# A nanobody against a DUF721 domain-containing protein

The target is a DUF721 domain-containing protein from a Saprospiraceae bacterium.

Target sequence: MIRKHNDQPLKEILQEWIKSRKMENRLNLSRIREVWSEEMGTSINQYTREMKIIRRKLFIAIDSAPLREELHLNRDKIRVRMNAALGEEYLEEVVVRG

Starting nanobody, numbered sequentially along the chain: QVQLQESGGGLVQAGGSLRLSCAASGNIRSSDAMGWYRQAPGKEREFVASIDSDGSTLYADSVKGRFTISRDNAKNTVYLQMNSLKPEDTAVYYCAVGRFIIALRYGNASYWGQGTQVTVSS

Backbone model:
Amino acid sequence: MIRKHNDQPLKEILQEWIKSRKMENRLNLSRIREVWSEEMGTSINQYTREMKIIRRKLFIAIDSAPLREELHLNRDKIRVRMNAALGEEYLEEVVVRG
Amino acid sequence: QVQLQESGGGLVQAGGSLRLSCAASGNIRSSDAMGWYRQAPGKEREFVASIDSDGSTLYADSVKGRFTISRDNAKNTVYLQMNSLKPEDTAVYYCAVGRFIIALRYGNASYWGQGTQVTVSS
Repeated sequence: MIRKHNDQPLKEILQEWIKSRKMENRLNLSRIREVWSEEMGTSINQYTREMKIIRRKLFIAIDSAPLREELHLNRDKIRVRMNAALGEEYLEEVVVRG
Repeated sequence: QVQLQESGGGLVQAGGSLRLSCAASGNIRSSDAMGWYRQAPGKEREFVASIDSDGSTLYADSVKGRFTISRDNAKNTVYLQMNSLKPEDTAVYYCAVGRFIIALRYGNASYWGQGTQVTVSS
């Protein structure tokens, strides 16, 4: 069979699209965590509590106030580097918080 | 696969100036950050300054206002202009290359130079 029948419900198409978006989120986050671990070193990693991607925004929780401020000032460089590692302009913003 | 060669070290009286250079060769990336560390006898290596490919800089508090880092991207060379030198600036100065200017600040370098001695006499 080359084609699906035209009775495929819209719900199935939407669910496949949602699943694809969730998988992309997981893969991109995994790659970003790998790059962060390798490139930021032990000192920065020990203060990095959490990383999440929500709606193409990378959230980074940092336990050190001085480090948090330095990373915040350089957040666009983080965005550019992580997008380069992903091979596409995926992240729209990087948010550094406590 | 990146080679770093420092030059410009030497003996100088307190209050004097020196300019260090570090030429990078090999597979250095245009986006890499470059920087300087130093190690005094019996002490741990400490951050001095770093510079990103776009010219953004970071300095250790102990050298702010006295030292200036710069780079020539066409030559893959980083410079450290050291003014108002003090005896406590005496150390071996190491060139460093890393992926991120912030990571260099916290000691994560991919490549290190061999070092050049700076001695500041009182």

All structures and changes in binding described here were computed, and none was measured.

## CDR3 and the neighbouring CDR2 loop

Swapping in D52E and Y106D left the nanobody a much weaker predicted binder. In CDR2, D52 had formed a salt bridge with target K77. In CDR3, Y106 had rested against target S43, I44 and L67 and hydrogen-bonded to E70. The candidate could not be placed reliably, but aspartate at 106 would plausibly strip away nonpolar surface and bring a negative charge near E70.

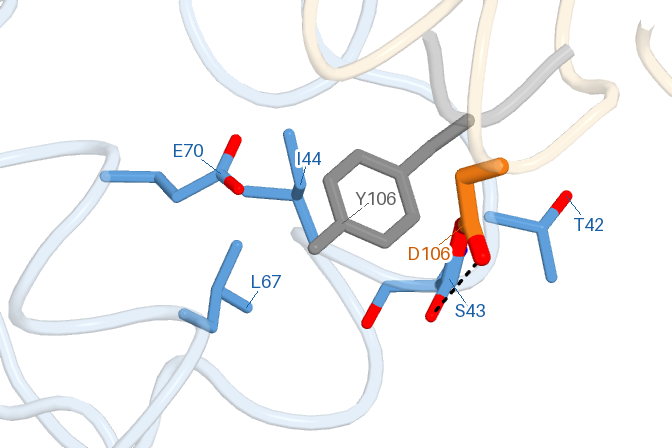
Y106D beside target S43, I44, L67 and E70, with the old side chain gray, the new one orange and target residues blue. These views use one predicted model apiece and draw its polar contacts as dashes; the description keeps to bonds found in a majority of the models.

For F100D with N108Y, the predicted consequence for complex formation was a large loss. F100 had lain against target M40, K77, I78 and R81, while N108 had touched M40 and G41 and hydrogen-bonded to the E39 backbone. No dependable pose emerged. Losing the aromatic ring at 100 or the compact amide at 108 could each have been responsible.

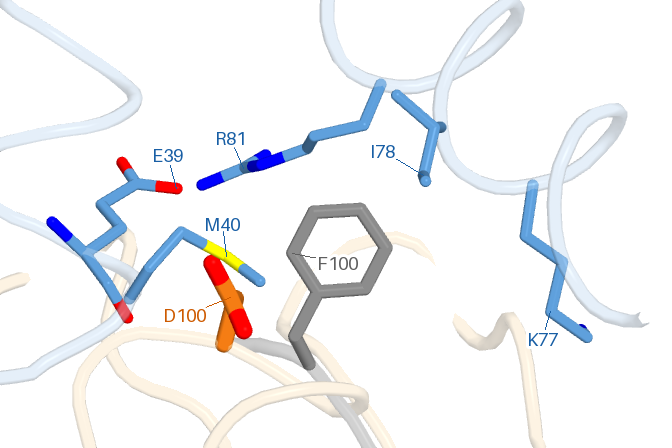
F100D with target E39, M40, K77, I78 and R81.

Where A103F was made alone, predicted affinity fell sharply. The alanine's methyl group had sat against target M40. The phenylalanine gave no trustworthy pose, and I suspect there was too little room for a ring.

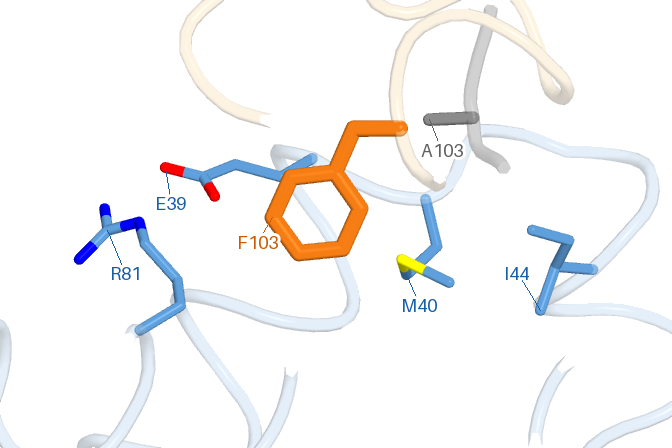
A103F with target E39, M40, I44 and R81.

Incorporating A103V and Y106R reduced predicted affinity. Valine still met target M40, and arginine kept the tyrosine's neighbours while turning the hydrogen bond with E70 into a salt bridge. Around them, binder I102 traded target N74 for I44, and binder N108 left M40 and the E39 backbone to hydrogen-bond with S43. The new charge pair may not have made up for that rearrangement.

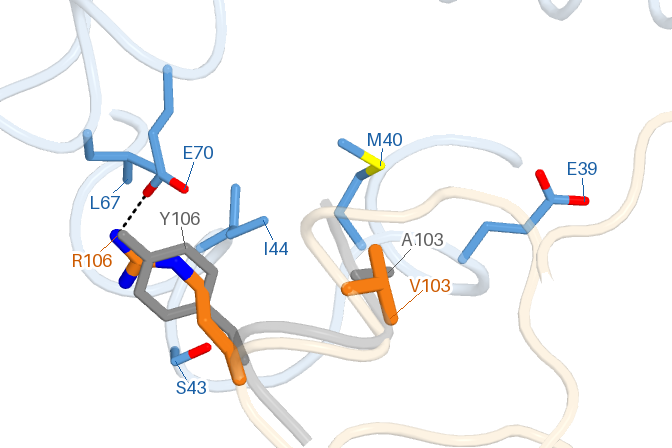
Y106R and A103V with target E39, M40, S43, I44, L67 and E70.

Swapping in S56F and N108D made for a weaker predicted binder, with an uncertain pose. S56, in CDR2, had only grazed target K77. Aspartate at 108 matches asparagine in size but cannot donate a side-chain hydrogen bond, and would put a charge near target E38 and E39. That was a plausible cost, though the new phenylalanine may also have contributed.

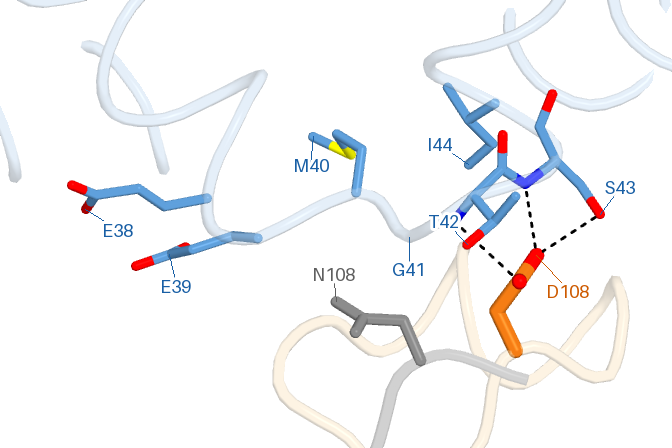
N108D beside the target stretch from E38 to I44.

D54Y with Y106K meant a large predicted loss in complex formation. The first removed the carboxylate that paired with target K77, and the second removed the ring lying against I44 and L67. Lysine might in principle have reached target E70, but the model offered no reliable pose in which to check.

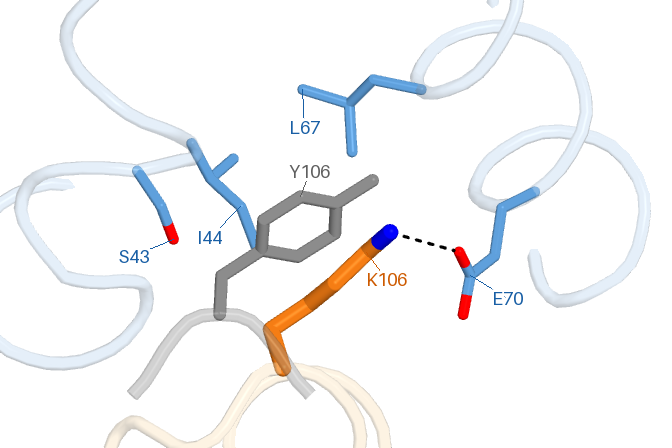
Y106K with target S43, I44, L67 and E70.

## CDR3 positions 99 to 101

Where R99Q and F100W were made, predicted affinity climbed steeply, and this candidate became the working design. Glutamine stayed against target E39 but gave up the salt bridge. Tryptophan kept the phenylalanine's contacts with target M40, K77, I78 and R81, and also reached E39 and hydrogen-bonded to it. Binder Y106 lost its hydrogen bond to target E70. An indole, with its broader face and NH donor, seems well suited to a greasy patch with an acidic edge, although the two mutations were not tested separately.

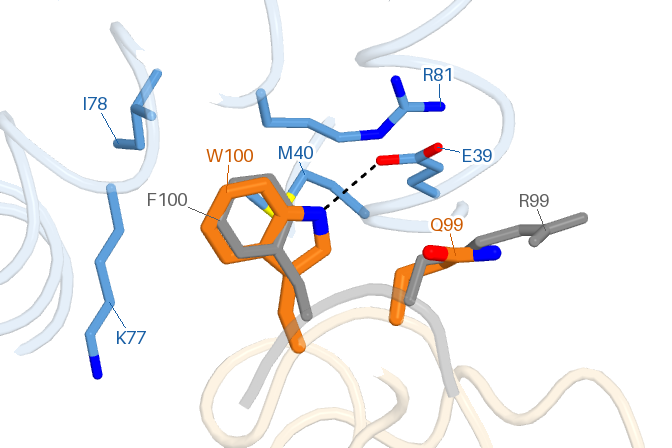
F100W and R99Q with target E39, M40, K77, I78 and R81.

Incorporating I101K boosted predicted affinity, and it was carried into the working design. The isoleucine had made no consistent target contact, whereas lysine formed a salt bridge with target E70, despite lying near the like-charged K77. Next door, binder I102 shifted from target L71 onto I44 and L67. The gain probably came from giving an idle position a charge partner, perhaps helped by that repacking.

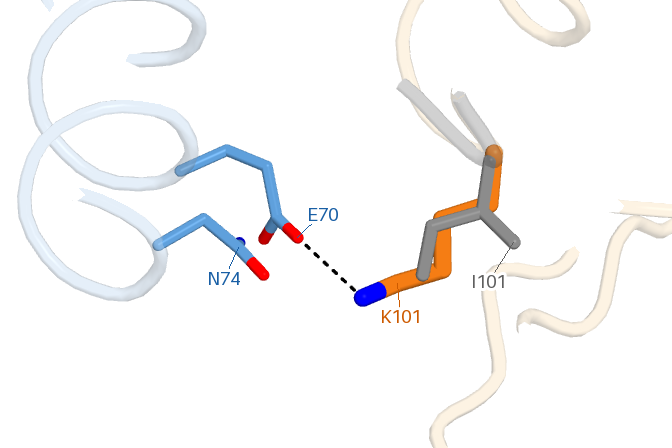
I101K with target E70 and N74.

## Position 58 and the 102 to 108 stretch

Swapping L58D and N108L into that design produced a far weaker predicted binder. L58 had been leaning against target E70, and aspartate lost that contact, perhaps through repulsion. N108 had by now been hydrogen-bonding to the backbone of target E38 and E39. Leucine touched E39 and M40 but kept neither those bonds nor the G41 contact. Binder Q99 and A103 also came away from target E39 and M40, respectively.

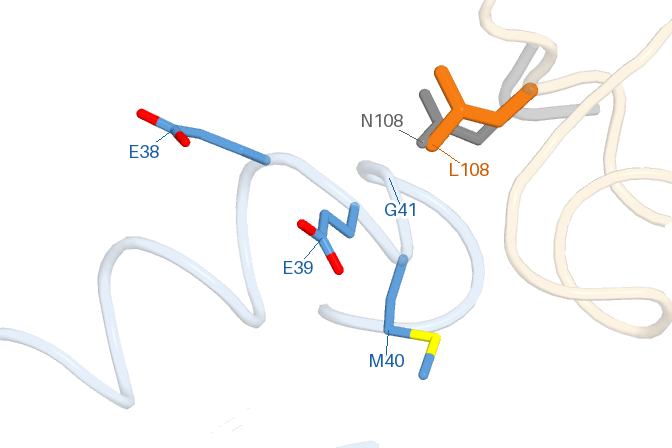
N108L with target E38, E39, M40 and G41.

The computed consequence of I102L with N108F was a large loss in complex formation. Leucine at 102 kept target L67 and E70 but exchanged I44 for L71, and binder K101 lost its salt bridge. Phenylalanine at 108 spread over target E38 to G41 without the backbone hydrogen bonds. As with leucine there, nonpolar contact seemed a poor substitute for the amide.

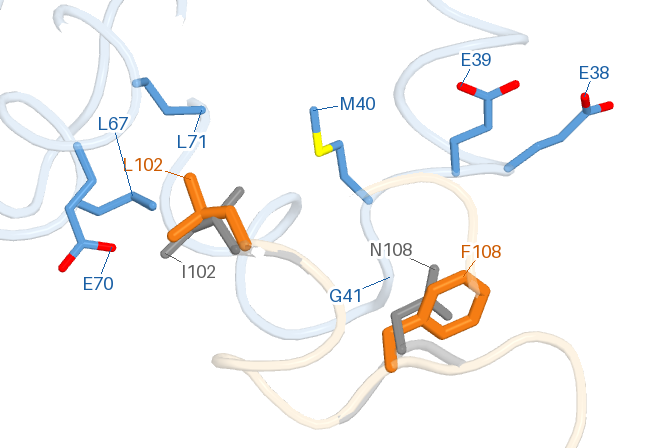
N108F and I102L with target E38 to G41, L67, E70 and L71.

Where L58H and Y106K were made, modelled affinity dropped heavily and no pose could be trusted. Histidine replaced the leucine beside target E70, and lysine again replaced the ring over S43, I44 and L67. A flexible, charged chain would probably cover that patch poorly.

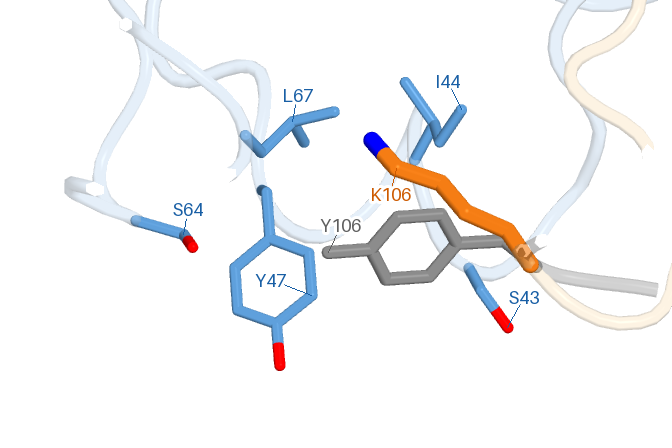
Y106K laid onto the earlier design's pose, with target S43, I44, Y47, S64 and L67.

Incorporating Q99E and Y106I greatly reduced predicted affinity, again without a reliable pose. Glutamate would put a negative charge where Q99 had touched target E39. Isoleucine kept position 106 hydrophobic but lacked the tyrosine's reach and flat face. Either could explain the result.

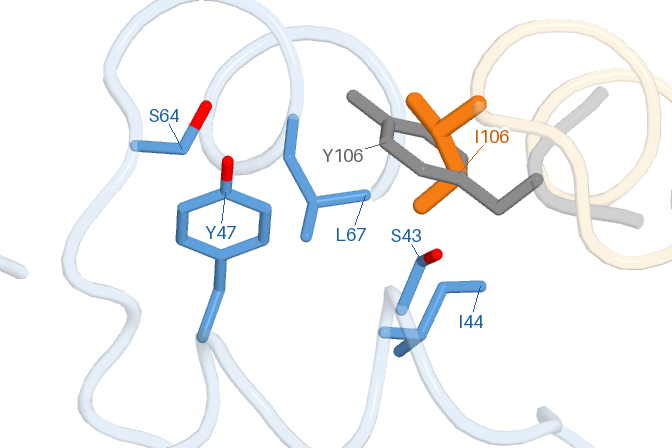
Y106I with target S43, I44, Y47, S64 and L67.

## The flanks and middle of CDR3

Swapping in Q99R and S110H gave a stronger predicted binder, which became the working design. The restored arginine lay against target E39, as glutamine had, and added a backbone hydrogen bond with R81, though its original salt bridge did not return. Histidine brushed target E38 and E39, where serine had made no lasting contact, and binder Y106 gained target Y47. The credit could not be divided, but the result suggested that the earlier large gain owed more to W100 than to Q99.

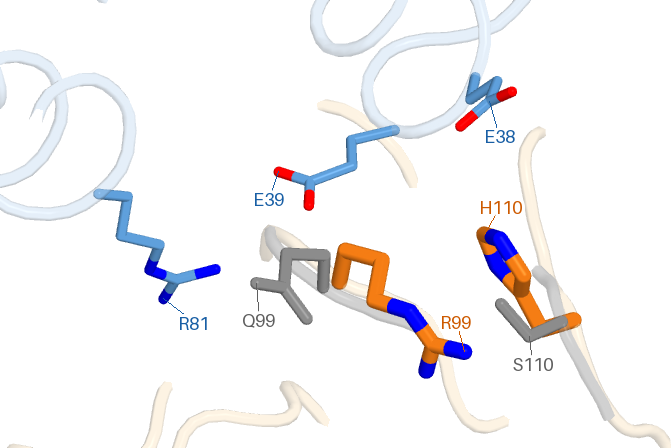
Q99R and S110H with target E38, E39 and R81.

For K101W with Y106S, the prediction was a large loss in complex formation. Tryptophan could not reproduce the lysine's salt bridge with target E70, and serine was too small to span S43, I44, Y47 and L67 as tyrosine had. With the pose unresolved, both explanations remained inferences.

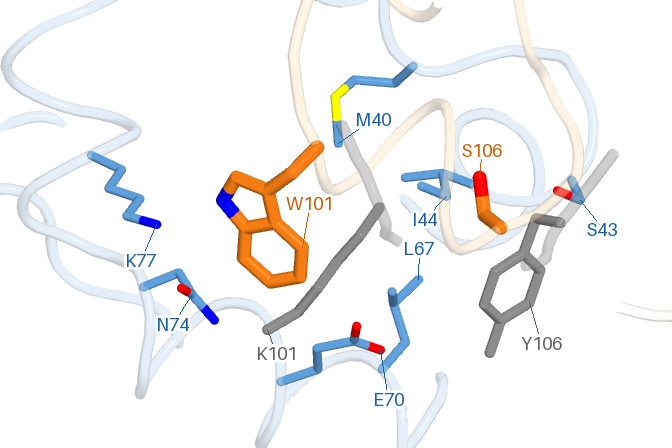
Y106S and K101W with target M40, S43, I44, L67, E70, N74 and K77.

## Around target K77

Where D52V was made, predicted affinity was essentially preserved, and the working design kept its aspartate. Valine lost the salt bridge with target K77 and found no stable contact, and the backbone hydrogen bond between binder R99 and target R81 also disappeared. Neither seemed essential, perhaps because binder D54 still paired with K77.

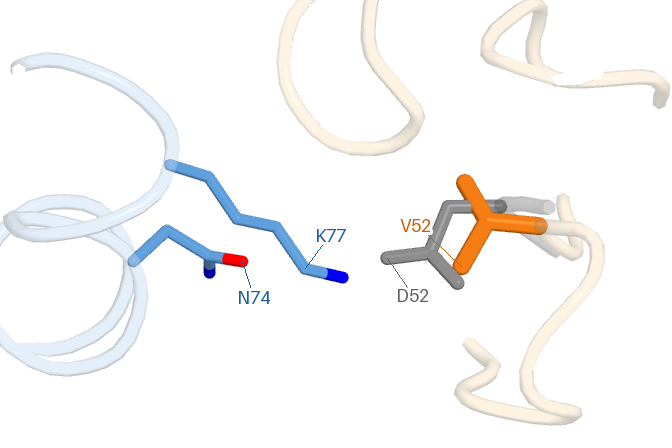
D52V with target N74 and K77.

Incorporating S56K did not appreciably alter predicted affinity, and it was not retained. Serine had only skimmed target K77, and lysine made no persistent contact, so the position looked peripheral. Binder R29 came near the like-charged target R81, and R99 again lost its backbone hydrogen bond, with little apparent cost.

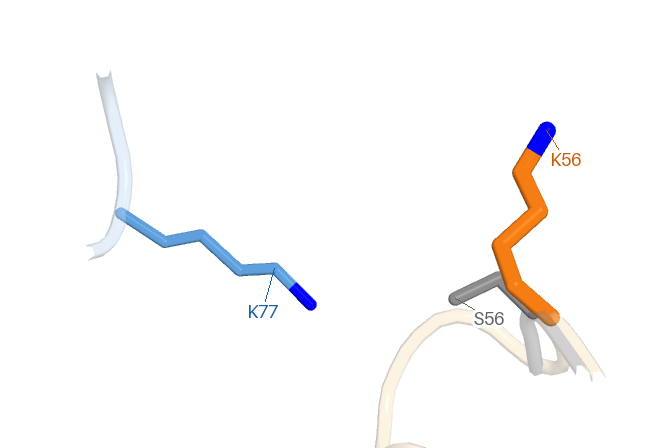
S56K with target K77.

Swapping in W100F and H110N left a weaker predicted binder. Phenylalanine kept target M40, K77, I78 and R81 but lost all contact with E39, including the hydrogen bond. Asparagine lost the histidine's faint touch on E38 and E39. Binder K101 also lost its salt bridge, R99 lost its backbone hydrogen bond, and R29 approached target R81. This supported the case for tryptophan without isolating it.

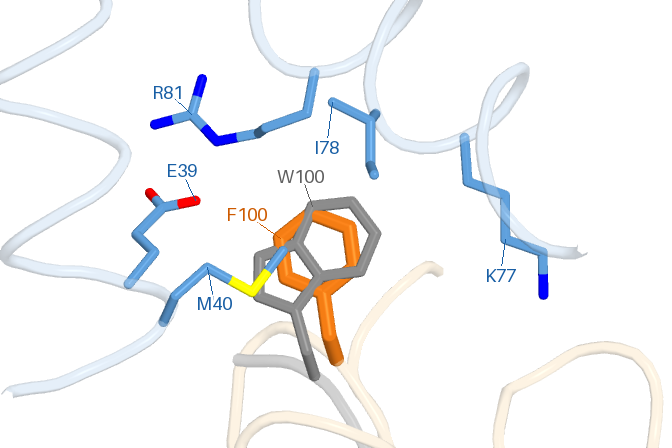
W100F with target E39, M40, K77, I78 and R81.

## What this target wants

The best design carried F100W, I101K and S110H, with position 99 back at arginine. It was predicted to bind far better than the starting nanobody, through a confidently modelled interface.

Final sequence: QVQLQESGGGLVQAGGSLRLSCAASGNIRSSDAMGWYRQAPGKEREFVASIDSDGSTLYADSVKGRFTISRDNAKNTVYLQMNSLKPEDTAVYYCAVGRWKIALRYGNAHYWGQGTQVTVSS

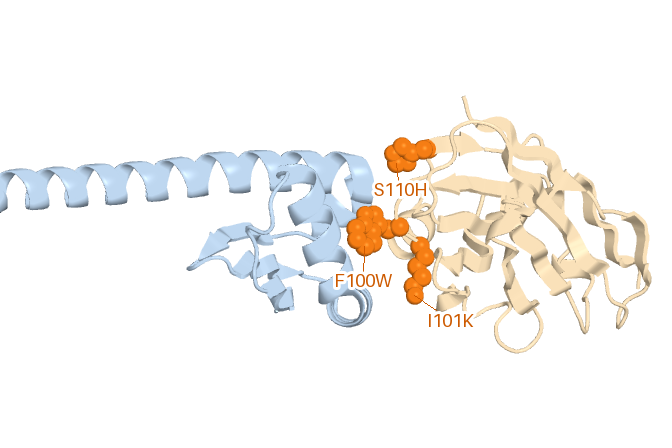
The whole final complex, with the target pale blue, the binder pale orange and side chains that differ from the start as orange spheres.

The predictions favor an interface carried by CDR3. They prefer tryptophan at 100, covering target M40, K77, I78 and R81 while hydrogen-bonding to E39, and lysine at 101 to pair with target E70. They also favor keeping isoleucine at 102 against target I44 and L67, a small residue at 103 against M40, tyrosine at 106 across S43, I44, Y47 and L67, and asparagine at 108 for the E38 and E39 backbone. Arginine at 99 and histidine at 110 were favored as a pair. In CDR2, D54 and L58 are worth keeping for target K77 and E70, while 52 and 56 showed some tolerance.

The predictions argue against a bulky ring at 103 and, less directly, against acidic side chains near target E38, E39 and E70. Every candidate that replaced Y106 or N108 was predicted to bind less well, although each also carried a second mutation.